User: The target is a histidine kinase from Bacteroidales, possibly just one domain.

Target sequence: MVPFSCRERVQPFCQSDFRAFPANAGQEGTGKPEDKAELALYKAQIDPHFLFNTLNTLYGLVIQKSEKAESAFAQFADMVQYMYTHAKDDTVAVRDEIDYIGHYIDLQSLRLNRHTKVVWECETDDDTLRIPPMLLVTFVENAFKYGASSSKDCTIRIRMEIEEGALRFTTQNGIMKKRHEKEPAVGIENCRARLELLYPGRFTLTAREENSEYELNLTIRLK

Starting nanobody, numbered sequentially like the target: QVQLVESGGGSVQAGGSLRLSCAASGNTFRILIMGWFRQAPGKEREGVAALTASDGSTYYADSVKGRFTVSLDNAKNTVYLQMNSLKPEDTALYYCAAIVIIRSPNPPDNKVDFYWGQGTQVTVSA

Predicted structure:
Amino acid sequence: MVPFSCRERVQPFCQSDFRAFPANAGQEGTGKPEDKAELALYKAQIDPHFLFNTLNTLYGLVIQKSEKAESAFAQFADMVQYMYTHAKDDTVAVRDEIDYIGHYIDLQSLRLNRHTKVVWECETDDDTLRIPPMLLVTFVENAFKYGASSSKDCTIRIRMEIEEGALRFTTQNGIMKKRHEKEPAVGIENCRARLELLYPGRFTLTAREENSEYELNLTIRLK
Amino acid sequence: QVQLVESGGGSVQAGGSLRLSCAASGNTFRILIMGWFRQAPGKEREGVAALTASDGSTYYADSVKGRFTVSLDNAKNTVYLQMNSLKPEDTALYYCAAIVIIRSPNPPDNKVDFYWGQGTQVTVSA
């Protein structure tokens, strides 16, 4: 197993410890009770690395006068709008998270070469069920981070099923990137902590590494 | 609409420091993310550093981590890039970019939009 090691400290100042503070580095400050701040942090995290690299890719499409540029910008704007609009919401409809994941995958595919294939499969009997925003995409991001390659053939598989109020979500990727000891705190333990807060006793989260493949399995009882 | 204007570029010797600024101006917008790209002669454009305005989270390219610091002055809508321990490999055209929300009098009409600056040259001599 390649664990997503996370020593995530949640607010009162978790993000502050994690990053340089702008102004003197004085972004500011904290002050909320730790459990509420922790939940807000997990809900509201925006990965500036992905966003800014995607913006660079889209700018390149405009310069190249690619016919994909307009639709790619629309998908990116929709995705950023989702983050902005729902950062403070406790839940969204599952279909909104599914749409977000689809946009994420499409934009990542603009950055990937022919060596990385992505399989996205989603089946649900009720896409109006509620789920915290940005919960599932975190696992998708990790699958791309470690499973994409510019030089080796590889496949990233993402499956989501909802049946009778039970969510099953899996990711599977080959291990294409050597993990460095400086690996970030974002990972399975951060996600587990969020799930413990939101679904105590109602989820399972496991990760397995076998034969140079990484597999993550999440189940949540939504009802 | 939003305009981004960079300043602070110039020439320095290796080991020196420079501070770039990028001021965003315009009507009724809010910055979500601001940051810096660079493009060296004959090379692909790459992201250098970025900062999320809402929570201060940052990104740095590995090649600049520990040497460069990005920061934002919310009152001035200005992002800065403090560049220390400069190397000849840092020679590039540096330009800023921003992801913003354009505010409408009717909030459901707020829109995400994207802007790029014209760039400022940084030259680091051996």

All structures and shifts in binding here are predictions, not measurements.

The first candidate changes nanobody Gly56 to Ala and Phe114 to Tyr. Gly56 has no steady contact, while Phe114, in CDR3, packs against target Leu55, Phe73, Phe76 and Ala77. What happens?

Advisor: It scores far below the starting design, our template, and has no reliable pose. A hydroxyl may suit that greasy pocket poorly, though this pair cannot separate the causes.

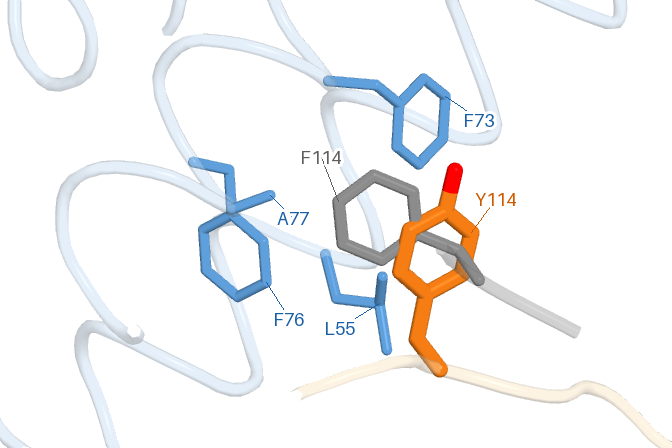
Phe114 to Tyr near target Leu55, Phe73, Phe76 and Ala77, with the old side chain gray, the new orange and the target blue. These views use one predicted model apiece and draw its polar contacts as dashes; some don't hold up in repeat predictions, and the text doesn't count them.

User: What about Gly56 to Ser with Ser57 to Ala, in CDR2? Only Ser57 reaches the target, grazing Pro48.

Advisor: The ranking is essentially unchanged, so the template stays. The pose shifts, but Ser56 finds no steady partner and Ala57 still only grazes Pro48.

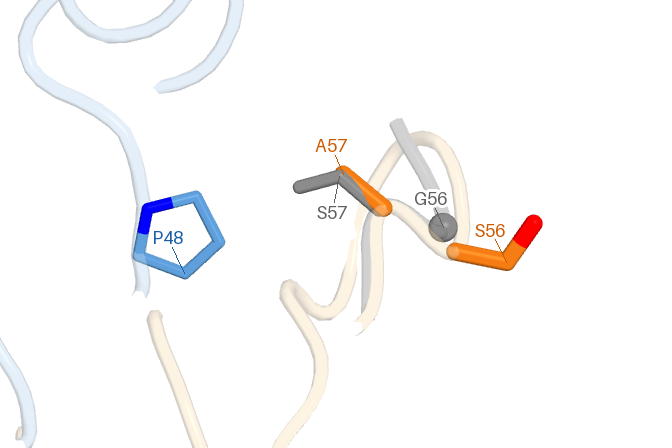
Ser57 to Ala and Gly56 to Ser, with target Pro48.

User: And Asp55 to Asn, at a CDR2 position without steady contact, alongside Phe114 to Tyr in its pocket?

Advisor: It is predicted to bind much worse, with no dependable pose. Both candidates containing Tyr114 drop steeply, making its hydroxyl the likely culprit.

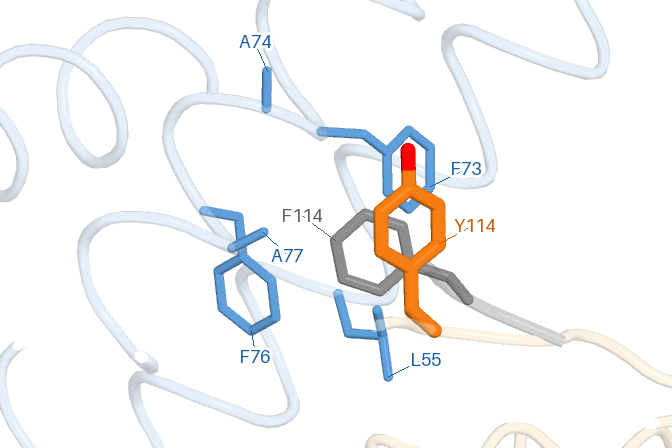
Phe114 to Tyr among target Leu55, Phe73, Phe76 and Ala77.

User: Consider nanobody Tyr59 to His and Arg103 to Asn. The CDR2 tyrosine rests on target Pro48 and His49; the CDR3 arginine touches nothing consistently.

Advisor: This ranks lower and is set aside. Histidine may be too polar here, but the pose is too uncertain to tell.

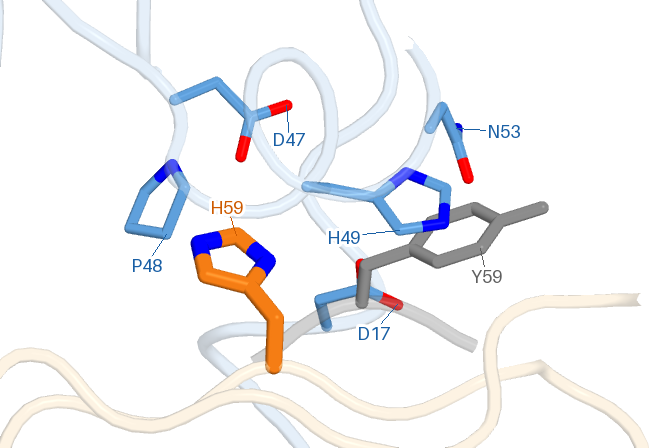
Nanobody Tyr59 to His near target Pro48 and His49.

User: How about Ile33 to Phe and Thr52 to Tyr? Ile33, in CDR1, meets target Leu51 and Phe52; Thr52, in CDR2, brushes Ile46 and Pro48.

Advisor: The modelled interface improves greatly, and this becomes the template. In a shifted pose, Phe33 adds target Leu55. Tyr52 lies against target Gln45, Pro48 and Leu51 and hydrogen-bonds to the Ile46 backbone, while framework Trp116 gains target Leu58. The rings probably cover hydrophobic surface that the smaller residues left open.

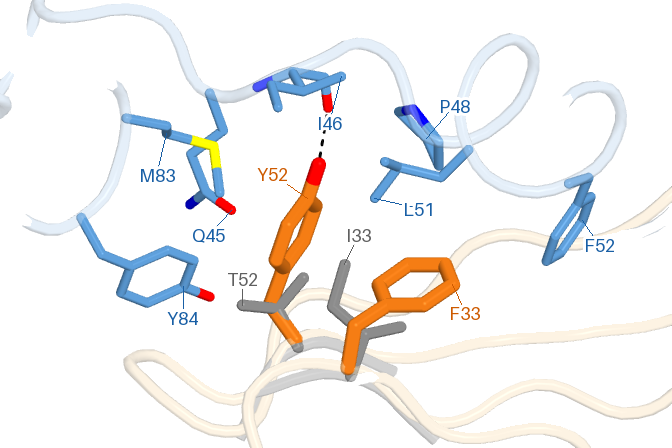
Thr52 to Tyr and Ile33 to Phe near target Gln45, Ile46, Pro48, Leu51 and Phe52.

User: Take nanobody Tyr59 to Ile and Arg103 to Pro. The tyrosine now sits on target Pro48 alone, and the arginine remains free.

Advisor: The pair is expected to enhance affinity and is carried forward. Ile59 touches target Pro48, His49 and Phe52, suggesting that a compact aliphatic group fits well; Pro103 has no steady contact. As the pose adjusts, Phe33 gains target Pro48, the Pro108 backbone bonds to target Gln81, and Leu32 leaves target Tyr84.

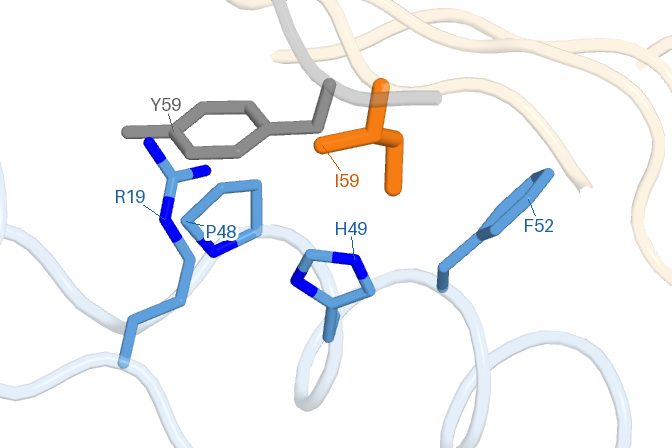
Nanobody Tyr59 to Ile beside target Pro48, His49 and Phe52.

User: What of Ile59 to Tyr, on that three-residue patch, with Phe114 to Thr, currently against target Leu55, Phe76 and Ala77?

Advisor: That scores far below the template. Nanobody Tyr59 only skims target Phe52, and Thr114 loses target Ala77. Tyr52 also loses target Pro48, and Trp116 target Phe73. Threonine probably underfills the pocket, though both changes may cost.

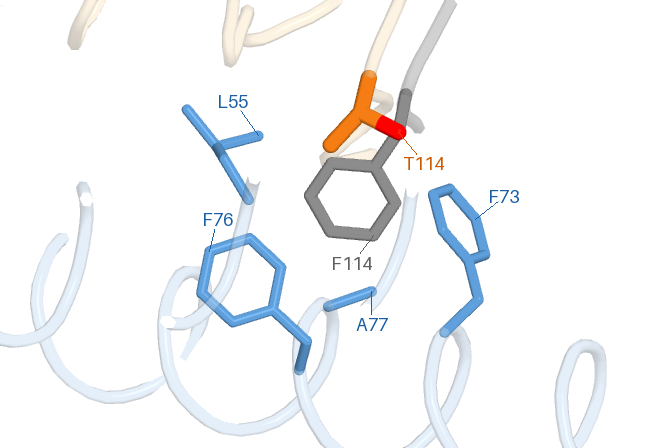
Phe114 to Thr among target Leu55, Phe73, Phe76 and Ala77.

User: Suppose we change Tyr52 to Asp and Ile99 to Tyr. Tyr52 spans target Gln45, Ile46, Pro48 and Leu51; Ile99, in CDR3, contacts Leu51, Leu55 and Phe76.

Advisor: Predicted affinity falls sharply, and no trustworthy pose emerges. Aspartate may place charge against nonpolar surface, and Tyr99 may crowd the core.

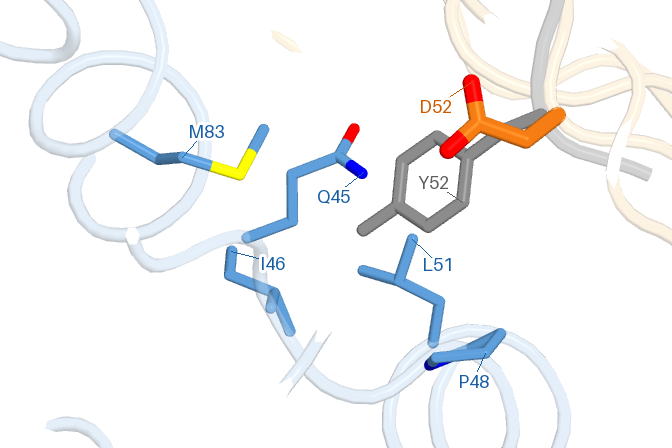
Tyr52 to Asp near target Gln45, Ile46, Pro48 and Leu51.

User: And Tyr52 to Thr, with the same starting contacts, plus Ser54 to Gly, which just brushes target Gln45?

Advisor: It ranks far lower. Neither new residue holds a contact, and the shifted pose separates Phe33 from target Pro48 and Pro108 from target Gln81. This supports a real role for Tyr52.

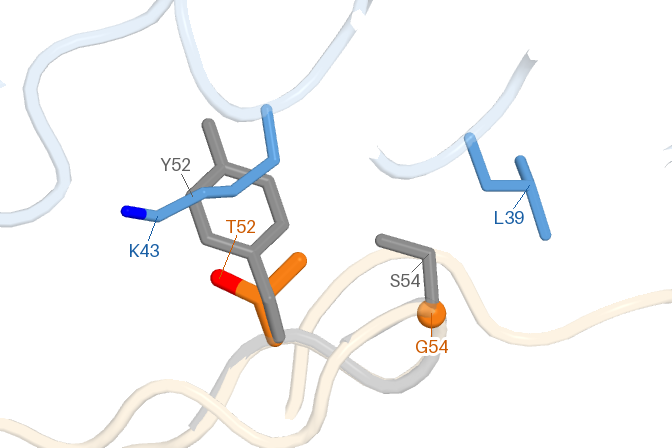
Tyr52 to Thr and Ser54 to Gly, with target Leu39 and Lys43.

User: How do Arg30 to Glu and Asn110 to Val fare? Arg30, in CDR1, hydrogen-bonds to target Tyr84; Asn110, in CDR3, has a backbone bond to target Gln81.

Advisor: They score above the template, and this candidate replaces it. Glu30 keeps the hydrogen bond, and both new residues pack on target Tyr84. Ile99 gains target Val80 as the pose moves. Enclosing the Tyr84 ring plausibly outweighs the lost backbone bonds from positions 108 and 110 to target Gln81.

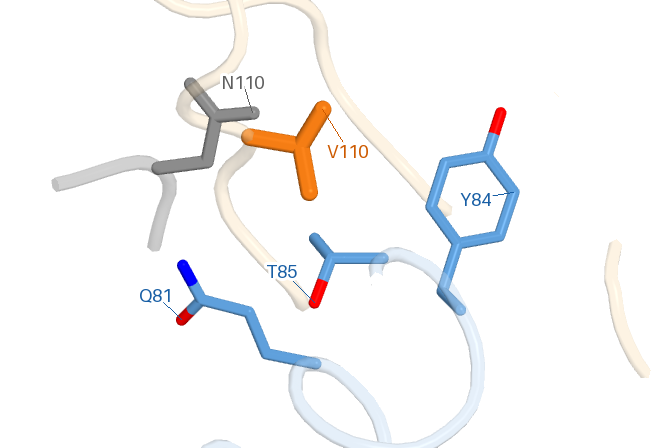
Asn110 to Val near target Gln81, Tyr84 and Thr85.

User: What about Tyr52 to Val, on the target stretch from Gln45 to Leu51, with Val110 to Phe, on target Tyr84?

Advisor: The modelled interface deteriorates. Phe110 adds target Gln81, but Val52 retains only target Pro48. Losing tyrosine's reach and hydrogen bond probably outweighs the extra packing.

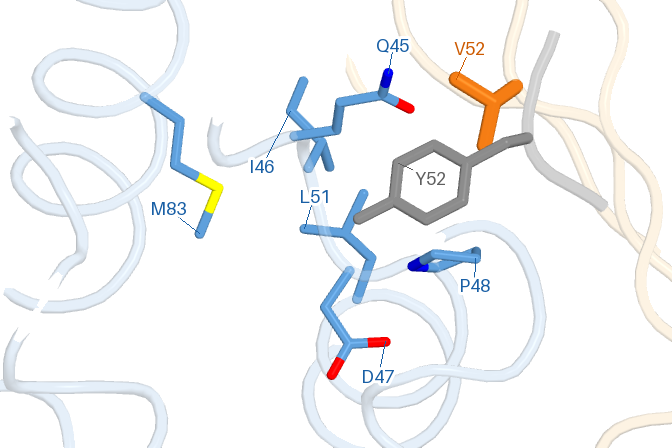
Tyr52 to Val near target Gln45, Ile46, Pro48 and Leu51.

User: Consider Leu32 to Arg and Tyr52 to Trp. Leu32, in CDR1, leans on target Met83, and Tyr52 has its usual contacts.

Advisor: A large loss of affinity is expected. Arg32 only grazes target Tyr84, and Glu30 stops packing there. Trp52 meets target Ile46 and Leu51 but lacks the hydrogen bond. Ring size alone seems insufficient, although arginine may share the blame.

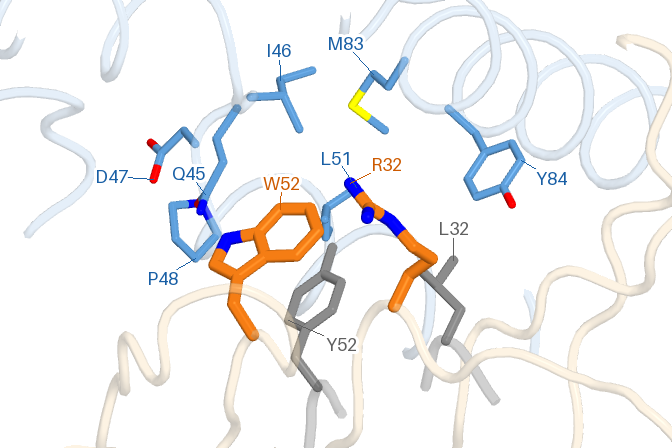
Tyr52 to Trp and Leu32 to Arg near target Ile46, Leu51, Met83 and Tyr84.

User: And Ile99 to Met with Val112 to Met, in CDR3? Ile99 touches target Leu51, Leu55, Phe76 and Val80; Val112 touches Ala77, Val80 and Gln81.

Advisor: This is predicted to bind far worse, without a convincing pose. Long, flexible side chains may fit these sites less well than short, branched ones.

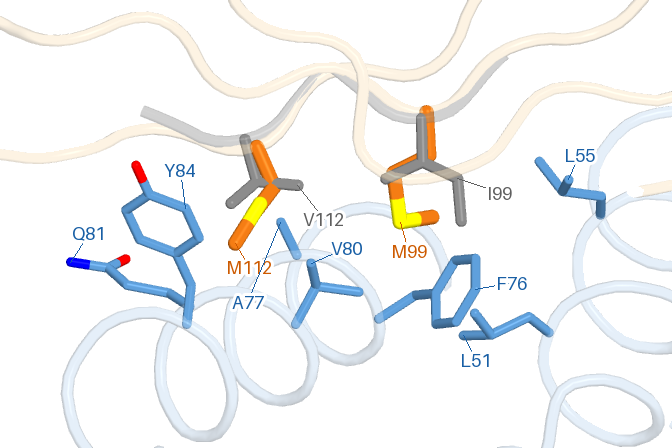
Val112 to Met and Ile99 to Met near target Leu55, Phe76, Ala77 and Val80.

User: How about Glu30 to Val and Val112 to Pro? Glu30 bonds to and packs on target Tyr84; Val112 sits as before.

Advisor: The candidate ranks lower. Pro112 keeps valine's partners, but Val30 has no steady contact. Losing that grip on target Tyr84 is the likelier cause, though proline could also strain the loop.

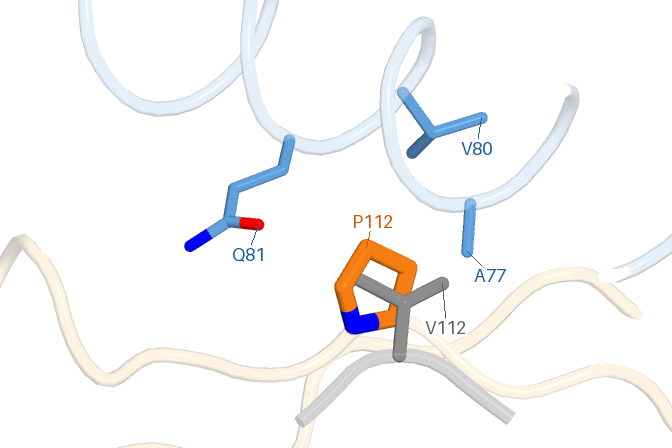
Val112 to Pro beside target Ala77, Val80 and Gln81.

User: What of Phe33 to Val and Pro108 to Leu? Phe33 covers target Pro48, Leu51, Phe52 and Leu55; Pro108, in CDR3, skims Thr85.

Advisor: It scores far below the template. Val33 keeps only target Phe52, and Tyr52, Ile59 and Ile99 each lose a contact. Small gains, including a Leu108 backbone bond to target Gln81, apparently cannot replace the central ring.

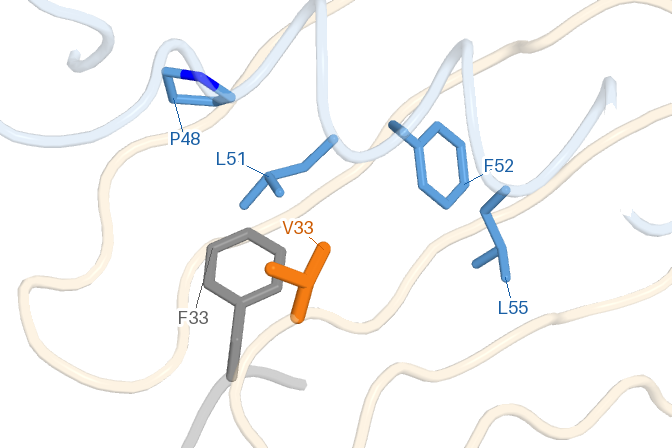
Phe33 to Val near target Pro48, Leu51, Phe52 and Leu55.

User: Which design ranks highest overall?

Advisor: The template carrying Glu30, Phe33, Tyr52, Ile59, Pro103 and Val110. It ranks far above the start, with a confidently modelled interface.

Its sequence: QVQLVESGGGSVQAGGSLRLSCAASGNTFEILFMGWFRQAPGKEREGVAALYASDGSTIYADSVKGRFTVSLDNAKNTVYLQMNSLKPEDTALYYCAAIVIIPSPNPPDVKVDFYWGQGTQVTVSA

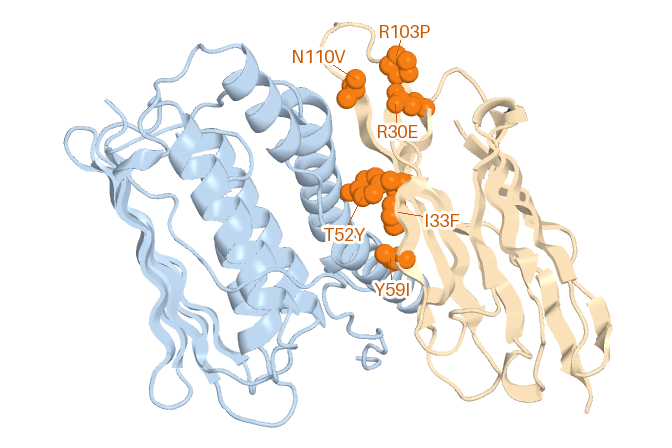
The final complex, target pale blue and nanobody pale orange, with changed side chains as orange spheres.

User: What does this target want from a binder?

Advisor: The predictions favor close hydrophobic packing on its helices. Nanobody Phe33 and Ile59 cover the patch around target Pro48 and Phe52, while Tyr52 adds a ring and a bond to the target's Ile46 backbone. Ile99, Val112 and Phe114 fill the surface around target Leu55, Phe76 and Val80. Glu30, Ile101 and Val110 surround target Tyr84, and Leu32 covers Met83. Framework Phe37, Arg45, Tyr95 and Trp116, never varied, engage the region of target Asn56 and Tyr59.

Changes came in pairs, so individual credit is inferred. Still, the predictions argue against shrinking nanobody positions 30 or 33, replacing Tyr52, putting hydroxyls at 114, charging position 32, or lengthening 99 and 112.